The target was a lipocalin-like domain-containing protein from Floricoccus, or possibly one domain of it: MENFEGSNNWLIGSWYCQEWETSYSFSKNDDEWIMTDEDLGFNKNIIIESEDENQIIFASVKNGTRYIIEKVSNKEMKFQQVAKKGMLGMTNIVTFTKKK

The starting design was a 66-residue minibinder: EEALRKLLEDNLEEIKEEAKSVSQVKRAIEKFLKQWAGPGSIKSVRITVEKGNGYTINVEITFKPQ

In silico complex, binder last:
Amino acid sequence: MENFEGSNNWLIGSWYCQEWETSYSFSKNDDEWIMTDEDLGFNKNIIIESEDENQIIFASVKNGTRYIIEKVSNKEMKFQQVAKKGMLGMTNIVTFTKKK
Amino acid sequence: EEALRKLLEDNLEEIKEEAKSVSQVKRAIEKFLKQWAGPGSIKSVRITVEKGNGYTINVEITFKPQ
């Protein structure tokens, strides 16, 4: 068992969004979260900015972009990107589904 | 719109750092615009990327009328 189990294990793995034709994966290594763009091979170090039972907000360590994730089920989540504090911009809320 | 261009400019440095080819730079910019502009907001995009001592990137965006 890890230090804190259960609240975020459902997120680990690979996810696909048809609207964006984008695959992201999430992994955790020594308390470091990494979001990977599987299509480009780009990795982003992210940290949890806030979390509760059904929502996680990550922030990109490098540029401050925030990722708002809302759990729908173990295989479906709502996902939105929001610009760093002090900058305007956000994406639509889209649906990611877990890959096999 | 002006917010999208500023946001793209803010993200270009990360793209330049991660990309290993001109093709990856172009693909990353196209993906960024698809995600952040939303469906139907952009009329056309022209992306020019040249590699010399670093990446030279020019992005021309035409937005659809309201």

The site combined the target's aromatic Trp20 and Phe42, charged residues such as Asp37, Asp39, Lys44 and Lys62, and a stretch from Gln81 to Thr91. The binder met it with two helices, the second carrying Trp36 against that stretch. All structures and outcomes here were computed, and no verdict on binding was tested by experiment.

## Mutant 1: positions 7, 18, 19 and 36

Tyrosine in place of Leu7 and Trp36, with tryptophan in place of Glu18 and Ala19, was predicted to be very harmful. No reliable binding arrangement emerged. Leu7 had rested against the target's Ala83 and Met87, and Glu18 and Ala19 had lain by its Phe42. Trp36 had covered a broad patch including Thr65, Val82 and Met90. Crowding near Phe42 or loss of the broad indole ring could have been responsible. The starting design remained the running best.

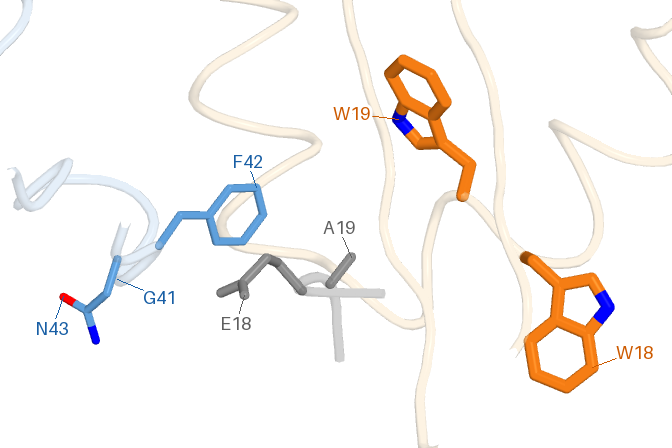
Tryptophan in place of Glu18 and Ala19, laid onto the earlier design's pose by the target's Gly41, Phe42 and Asn43, with old side chains gray, new ones orange and target residues blue. Dashes in these pictures mark polar contacts in a single prediction; a bond that most other predictions lack is treated as absent in the text.

## Mutant 2: position 7

Valine in place of Leu7 was predicted to be harmless, but no better, and was not kept. The shorter side chain held the target's Met87 and let go of Ala83. New contacts elsewhere, including the binder's Ala3 against the target's Leu88, may have offset the loss.

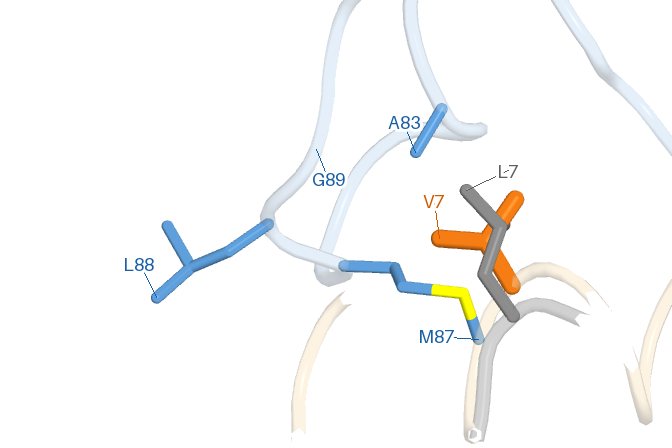
Valine in place of Leu7, with the target's Ala83, Met87 and Leu88.

## Mutant 3: position 17

Aspartate in place of Glu17 also appeared harmless in the prediction, leaving the running best unchanged. Either acid formed a salt bridge with the target's Lys62, whose flexible side chain could presumably accommodate a shorter partner.

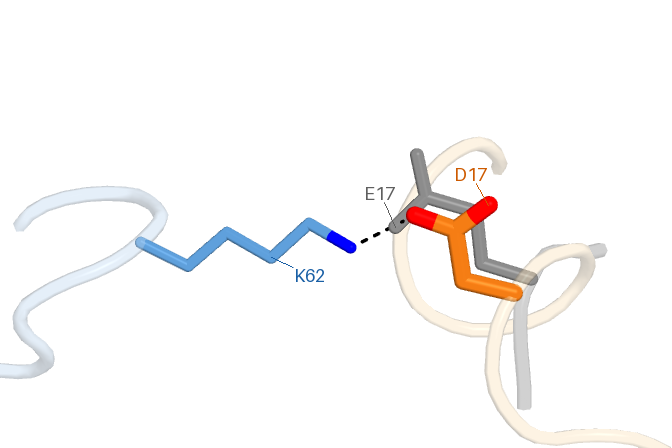
Aspartate in place of Glu17, beside the target's Lys62.

## Mutant 4: positions 10, 11, 18 and 24

Asparagine in place of Asp10, glutamine in place of Asn11 and Glu18, and isoleucine in place of Gln24 were together predicted to be helpful. This mutant became the running best.

Asn10 exchanged a salt bridge with the target's Lys84 for a hydrogen bond to the backbone of its Asn63, while Gln11 lost the hydrogen bond that Asn11 had made to Asn63. Gln18 stayed against the target's Phe42 and added a bond to the Asn43 backbone. Ile24 gave up a bond to the target's Leu40 backbone and settled against Phe42, as did the binder's Ala19. Better burial of that aromatic ring was a plausible benefit, though no substitution could be credited alone.

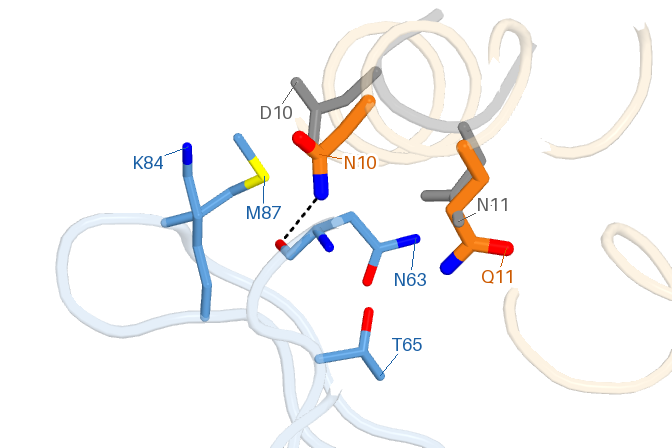
Asparagine in place of Asp10 and glutamine in place of Asn11, with the target's Asn63, Thr65, Lys84 and Met87.

## Mutant 5: position 15

Leucine in place of Ile15 was predicted to be harmful and was discarded. Isoleucine had only grazed the target's Phe42, whereas leucine lay firmly against it, so the contacts did not explain the decline. The different branching may have disturbed the first helix's fit.

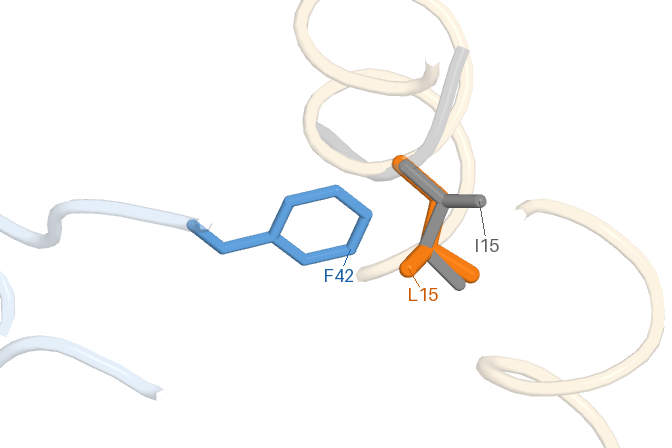
Leucine in place of Ile15, next to the target's Phe42.

## Mutant 6: positions 17, 19, 27 and 28

Lysine in place of Glu17, serine in place of Ala19, methionine in place of Arg27 and isoleucine in place of Ala28 made a combination predicted to be severely harmful. Lys17 lost the salt bridge with the target's Lys62, which would tend to repel it, and Met27 lost the hydrogen bond to the target's Asp39 backbone. Ile28 reached the target's Leu40 as well as Phe42, but the binder's Ser19 and Ile24 no longer held that ring, perhaps displaced by the extra bulk. None of these changes was kept.

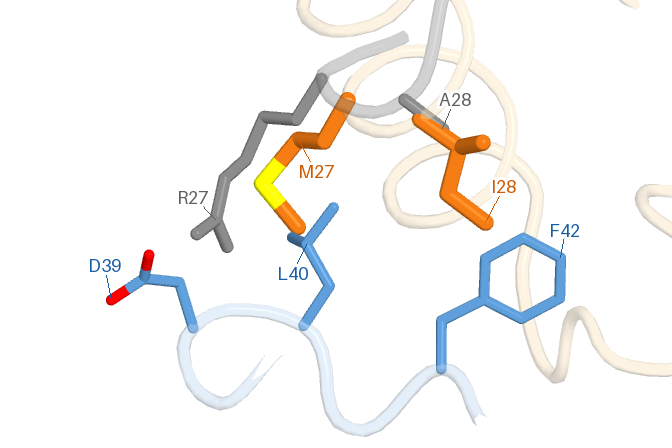
Isoleucine in place of Ala28 and methionine in place of Arg27, with the target's Asp39, Leu40 and Phe42.

## Mutant 7: positions 11, 18, 28 and 34

Tyrosine in place of Gln11, leucine in place of Gln18, methionine in place of Ala28 and phenylalanine in place of Lys34 were predicted to be very harmful as a set, and were dropped. Tyr11 made only glancing contact. Leu18 and Phe34 still met the target's Phe42 and Trp20, respectively, but could not supply the hydrogen bond to its Asn43 or the salt bridge with its Glu21. Met28 spread onto the target's Leu40, while the binder's Ala19 left Phe42 and Asn10 lost its backbone bond. Added hydrophobic surface apparently could not replace the polar pairings.

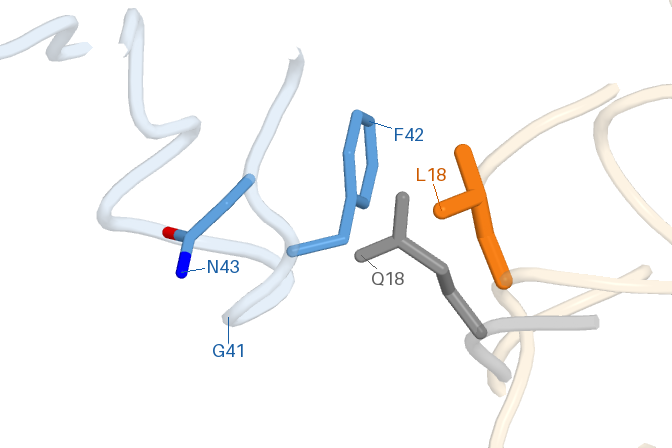
Leucine in place of Gln18, with the target's Gly41, Phe42 and Asn43.

## Mutant 8: position 5

Isoleucine in place of Arg5 was predicted to be helpful and gave a new running best. Neither residue made lasting contact with the target, so the interface offered no explanation. An effect on the binder's own first helix was possible.

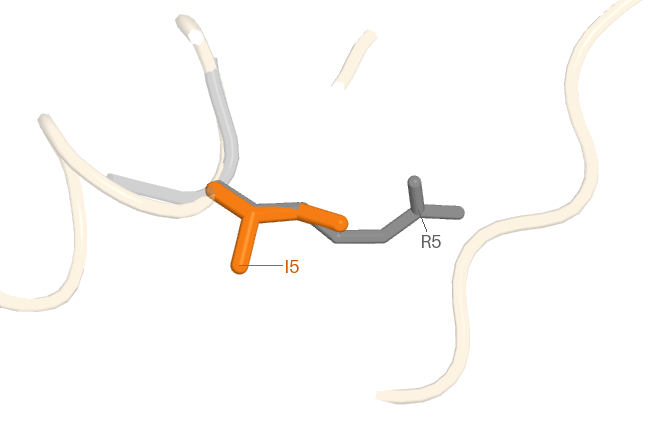
Isoleucine in place of Arg5, with no target residue close enough to be drawn.

## Mutant 9: position 14

With aspartate in place of Glu14, the predicted effect was neutral, and glutamate stayed. The shorter acid preserved the salt bridge with the target's Lys44 and also touched Lys62. Charge seemed to matter more than length.

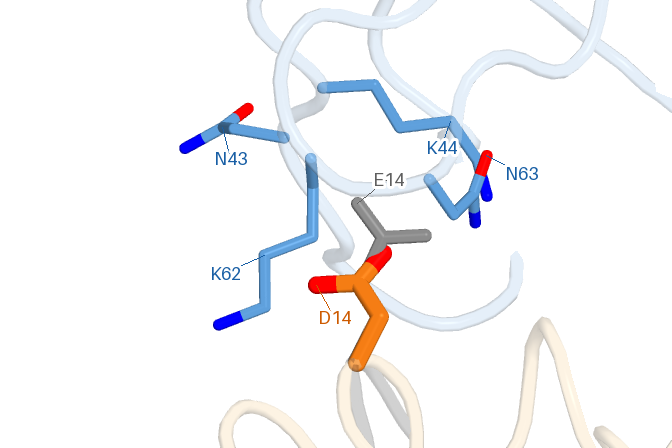
Aspartate in place of Glu14, with the target's Lys44, Lys62 and Asn63.

## Mutant 10: position 6

Arginine in place of Lys6 was predicted to be harmless, and the running best stood. Both long, positive side chains merely brushed the target's Met87.

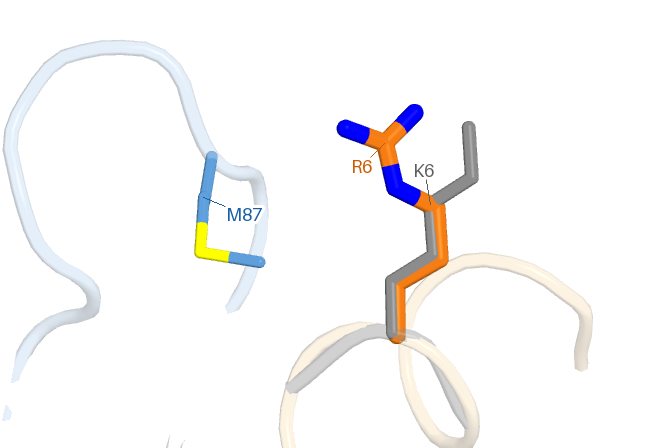
Arginine in place of Lys6, near the target's Met87.

## Mutant 11: position 27

Methionine in place of Arg27, this time alone, was computed to be harmless but was not adopted. It lost the hydrogen bond to the target's Asp39 backbone and retained contact with Leu40, which the binder's Ala28 now also reached. That bond therefore looked dispensable, and its loss was unlikely to account by itself for mutant 6.

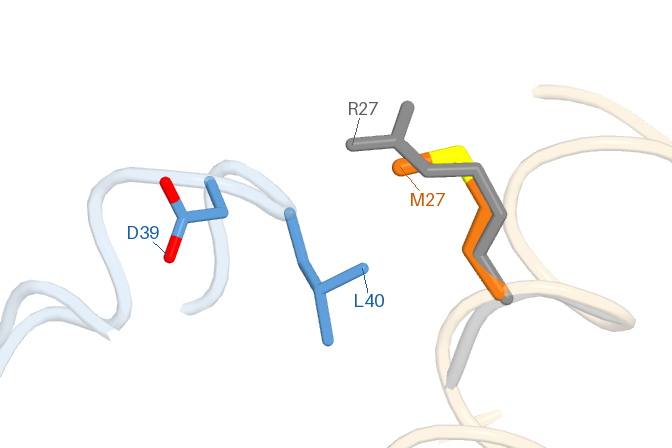
Methionine in place of Arg27, with the target's Asp39 and Leu40.

## Mutant 12: positions 14, 19, 31 and 35

Arginine in place of Glu14, proline in place of Ala19, isoleucine in place of Lys31 and glycine in place of Gln35 were predicted to be extremely harmful together. The mutant found no convincing placement on the target and was rejected. It removed the binder's partners for the target's Lys44, Asp37 and Asp39, along with the amide that had bonded to its Tyr24 and Gln81. Proline could also have strained the binder's loop, and glycine loosened its second helix.

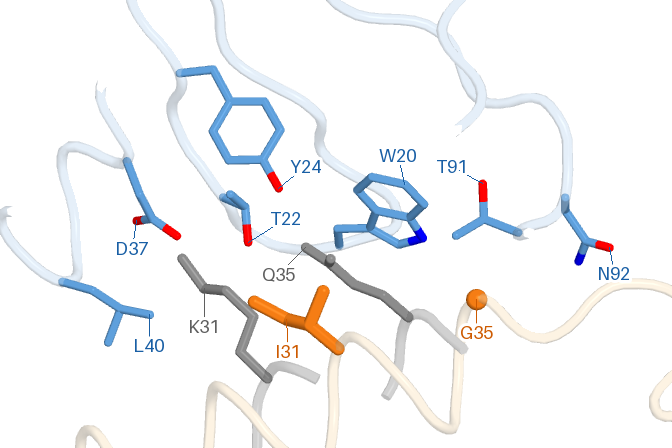
Glycine in place of Gln35 and isoleucine in place of Lys31, with the target's Trp20, Thr22, Tyr24 and Asp37.

## Mutant 13: positions 3, 17, 27 and 35

Glutamate in place of Ala3, methionine in place of Glu17, valine in place of Arg27 and tyrosine in place of Gln35 gave a mutant predicted to be harmful, so the running best held. Position 3 remained peripheral. Met17 lost the salt bridge with the target's Lys62, and Val27 kept only the contact with its Leu40. Tyr35 lay against the target's Trp20 without bonding to Tyr24 or Gln81. The binder's neighboring Lys34 lost both Trp20 and Glu21, suggesting that the large ring fitted poorly in this polar network.

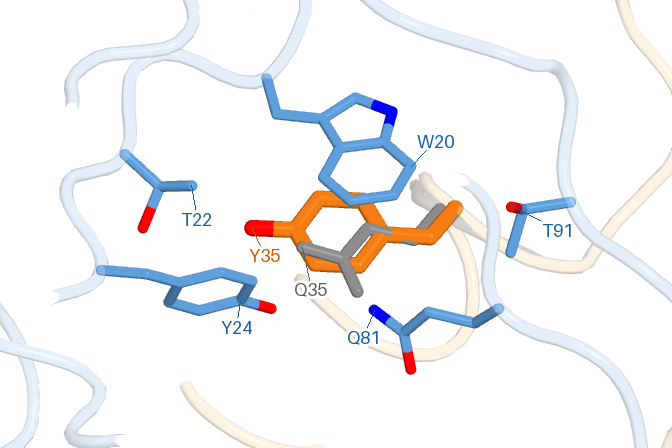
Tyrosine in place of Gln35, with the target's Trp20, Thr22, Tyr24 and Gln81.

## Mutant 14: position 18

Glutamate in place of Gln18, a return to the starting residue, was predicted to be harmless; glutamine was retained. Both touched the target's Phe42 and hydrogen-bonded to its Asn43 backbone. The gain in mutant 4 thus probably owed little to this position.

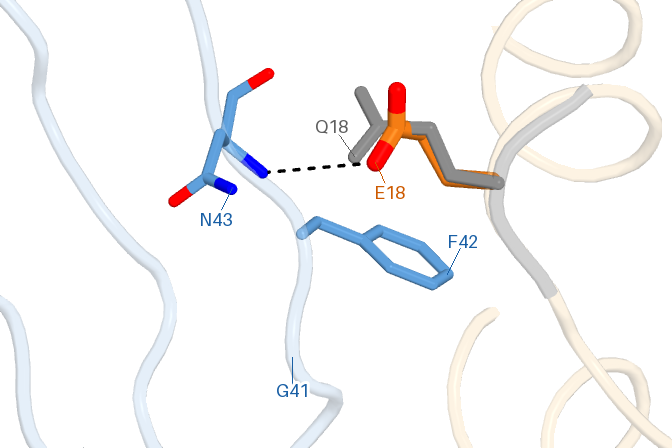
Glutamate in place of Gln18, with the target's Gly41, Phe42 and Asn43.

## Mutant 15: positions 6, 13, 17 and 35

Arginine in place of Lys6, phenylalanine in place of Glu13, aspartate in place of Glu17 and asparagine in place of Gln35 were jointly predicted to be very harmful, and none was carried forward. Arg6 and Asp17 preserved the old contacts and had each been tolerated alone, which cast suspicion on the other two. Phe13 lost only a faint contact with the target's Lys62. Asn35 still touched the target's Trp20 but no longer bonded to Tyr24 or Gln81, probably because its amide fell short. The binder's Lys34 also slipped off Trp20.

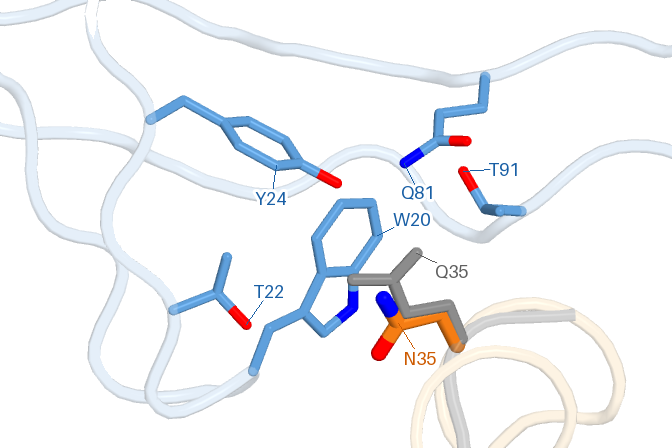
Asparagine in place of Gln35, with the target's Trp20, Thr22, Tyr24 and Gln81.

## Mutant 16: position 15

Valine in place of Ile15 was predicted to be harmless, and isoleucine remained. In this background both lay against the target's Phe42. Unlike leucine, both branch at the beta carbon, hinting that this shape suited the position.

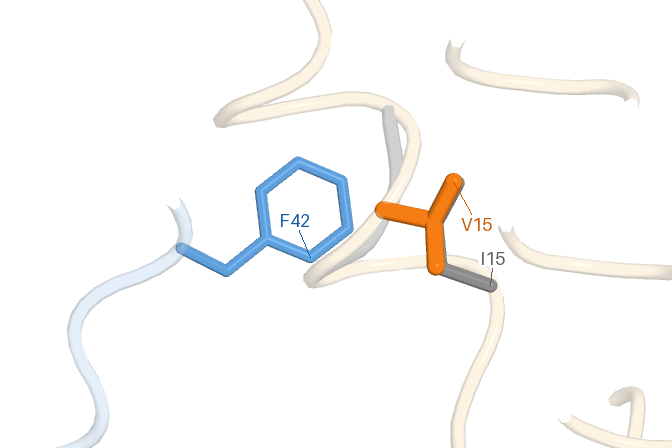
Valine in place of Ile15, next to the target's Phe42.

## Mutant 17: position 7

Valine in place of Leu7, now in the altered background, was predicted to be helpful and became the running best. Leucine had been touching the target's Ala83, whereas valine met Met87. The binder's Ala3 also reached the target's Leu88, and its Gln35 regained a hydrogen bond to the target's Thr22. In mutant 2, leucine had already held Met87, which may be why the same substitution had offered no gain there.

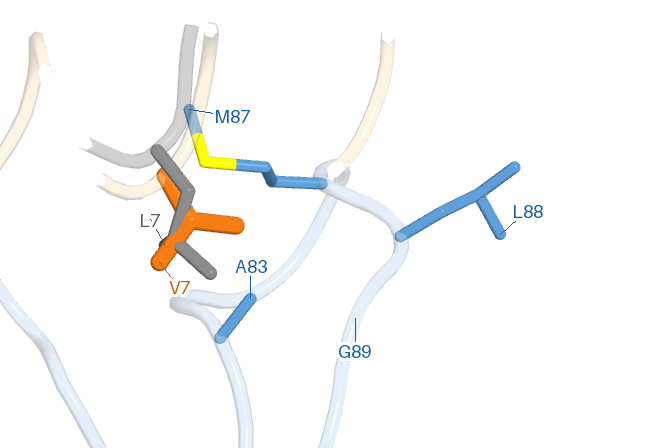
Valine in place of Leu7, with the target's Ala83, Met87 and Leu88.

## Mutant 18: positions 7, 14, 28 and 31

Aspartate in place of Val7, isoleucine in place of Glu14, serine in place of Ala28 and tyrosine in place of Lys31 were predicted to be severely harmful and were set aside. No dependable complex could be modelled. Polar groups replaced the hydrophobic ones that had faced the target's Met87 and Phe42, while the charges paired with its Lys44, Asp37 and Asp39 disappeared. Any of these mismatches could have contributed.

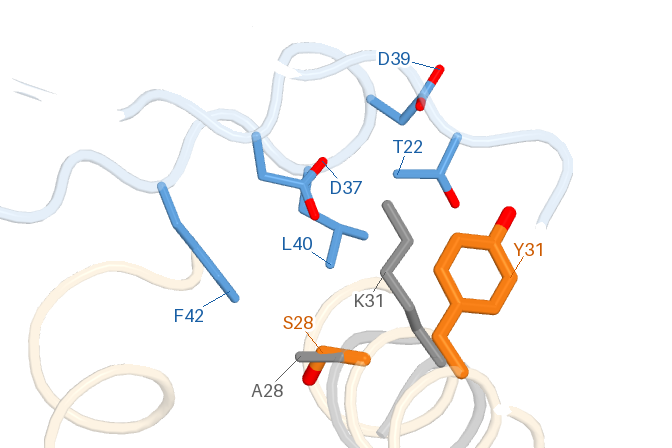
Tyrosine in place of Lys31 and serine in place of Ala28, with the target's Asp37, Asp39 and Phe42.

## Mutant 19: position 6

Arginine in place of Lys6 was again predicted to be harmless and was not kept. As before, neither side chain did more than skim the target's Met87.

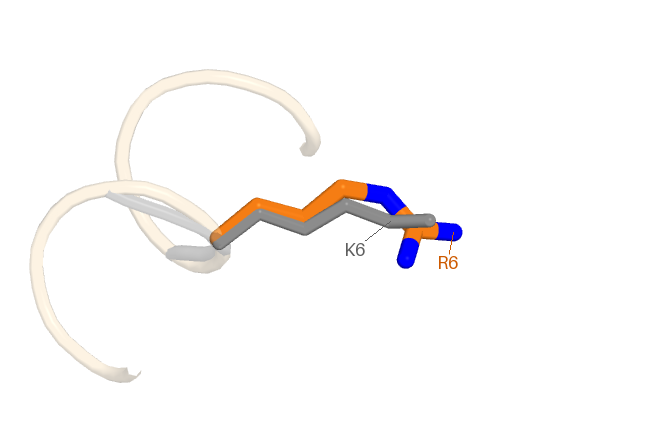
Arginine in place of Lys6, with no target residue close enough to be drawn.

## The final design and what the target favored

The best design overall was mutant 17, carrying Ile5, Val7, Asn10, Gln11, Gln18 and Ile24. Its interface was modelled with confidence and predicted to be far better than the starting one.

Its sequence was: EEALIKVLENQLEEIKEQAKSVSIVKRAIEKFLKQWAGPGSIKSVRITVEKGNGYTINVEITFKPQ

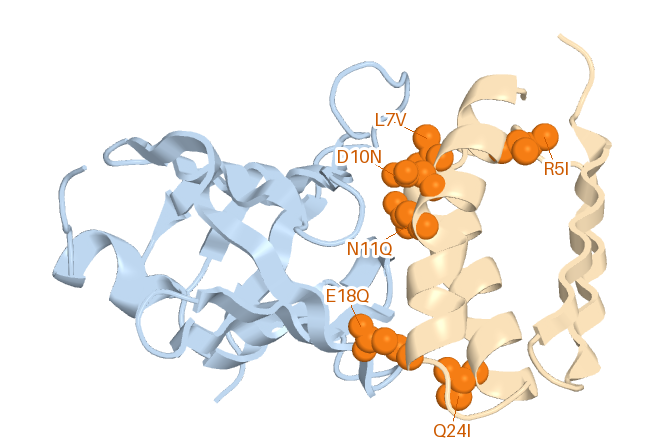
The whole final complex, with the target pale blue, the binder pale orange and side chains that differ from the start as orange spheres.

The predictions favored modest hydrophobic side chains around the target's Phe42, supplied by the binder's Ile15, Ala19, Ile24 and Ala28, and a valine at position 7 against the target's Met87. The binder's Trp36 covered the broadest patch, although it was never changed alone. Ile5 was favored without an evident interface role.

The favored polar pattern placed acids at binder positions 14 and 17 opposite the target's Lys44 and Lys62, and lysines at 31 and 34 opposite its Asp37, Asp39 and Glu21. Glutamine at 35 had the reach to bond with the target's Thr22, Tyr24 and Gln81, while Asn10 and Gln18 bonded to the target's backbone. Binder positions 6 and 27 allowed some latitude.

The predictions argued against leucine at position 15. They also disfavored added bulk at 19 or 28, replacement of Gln35, and removal or reversal of the paired charges, though these warnings rested on mutants with several substitutions at once.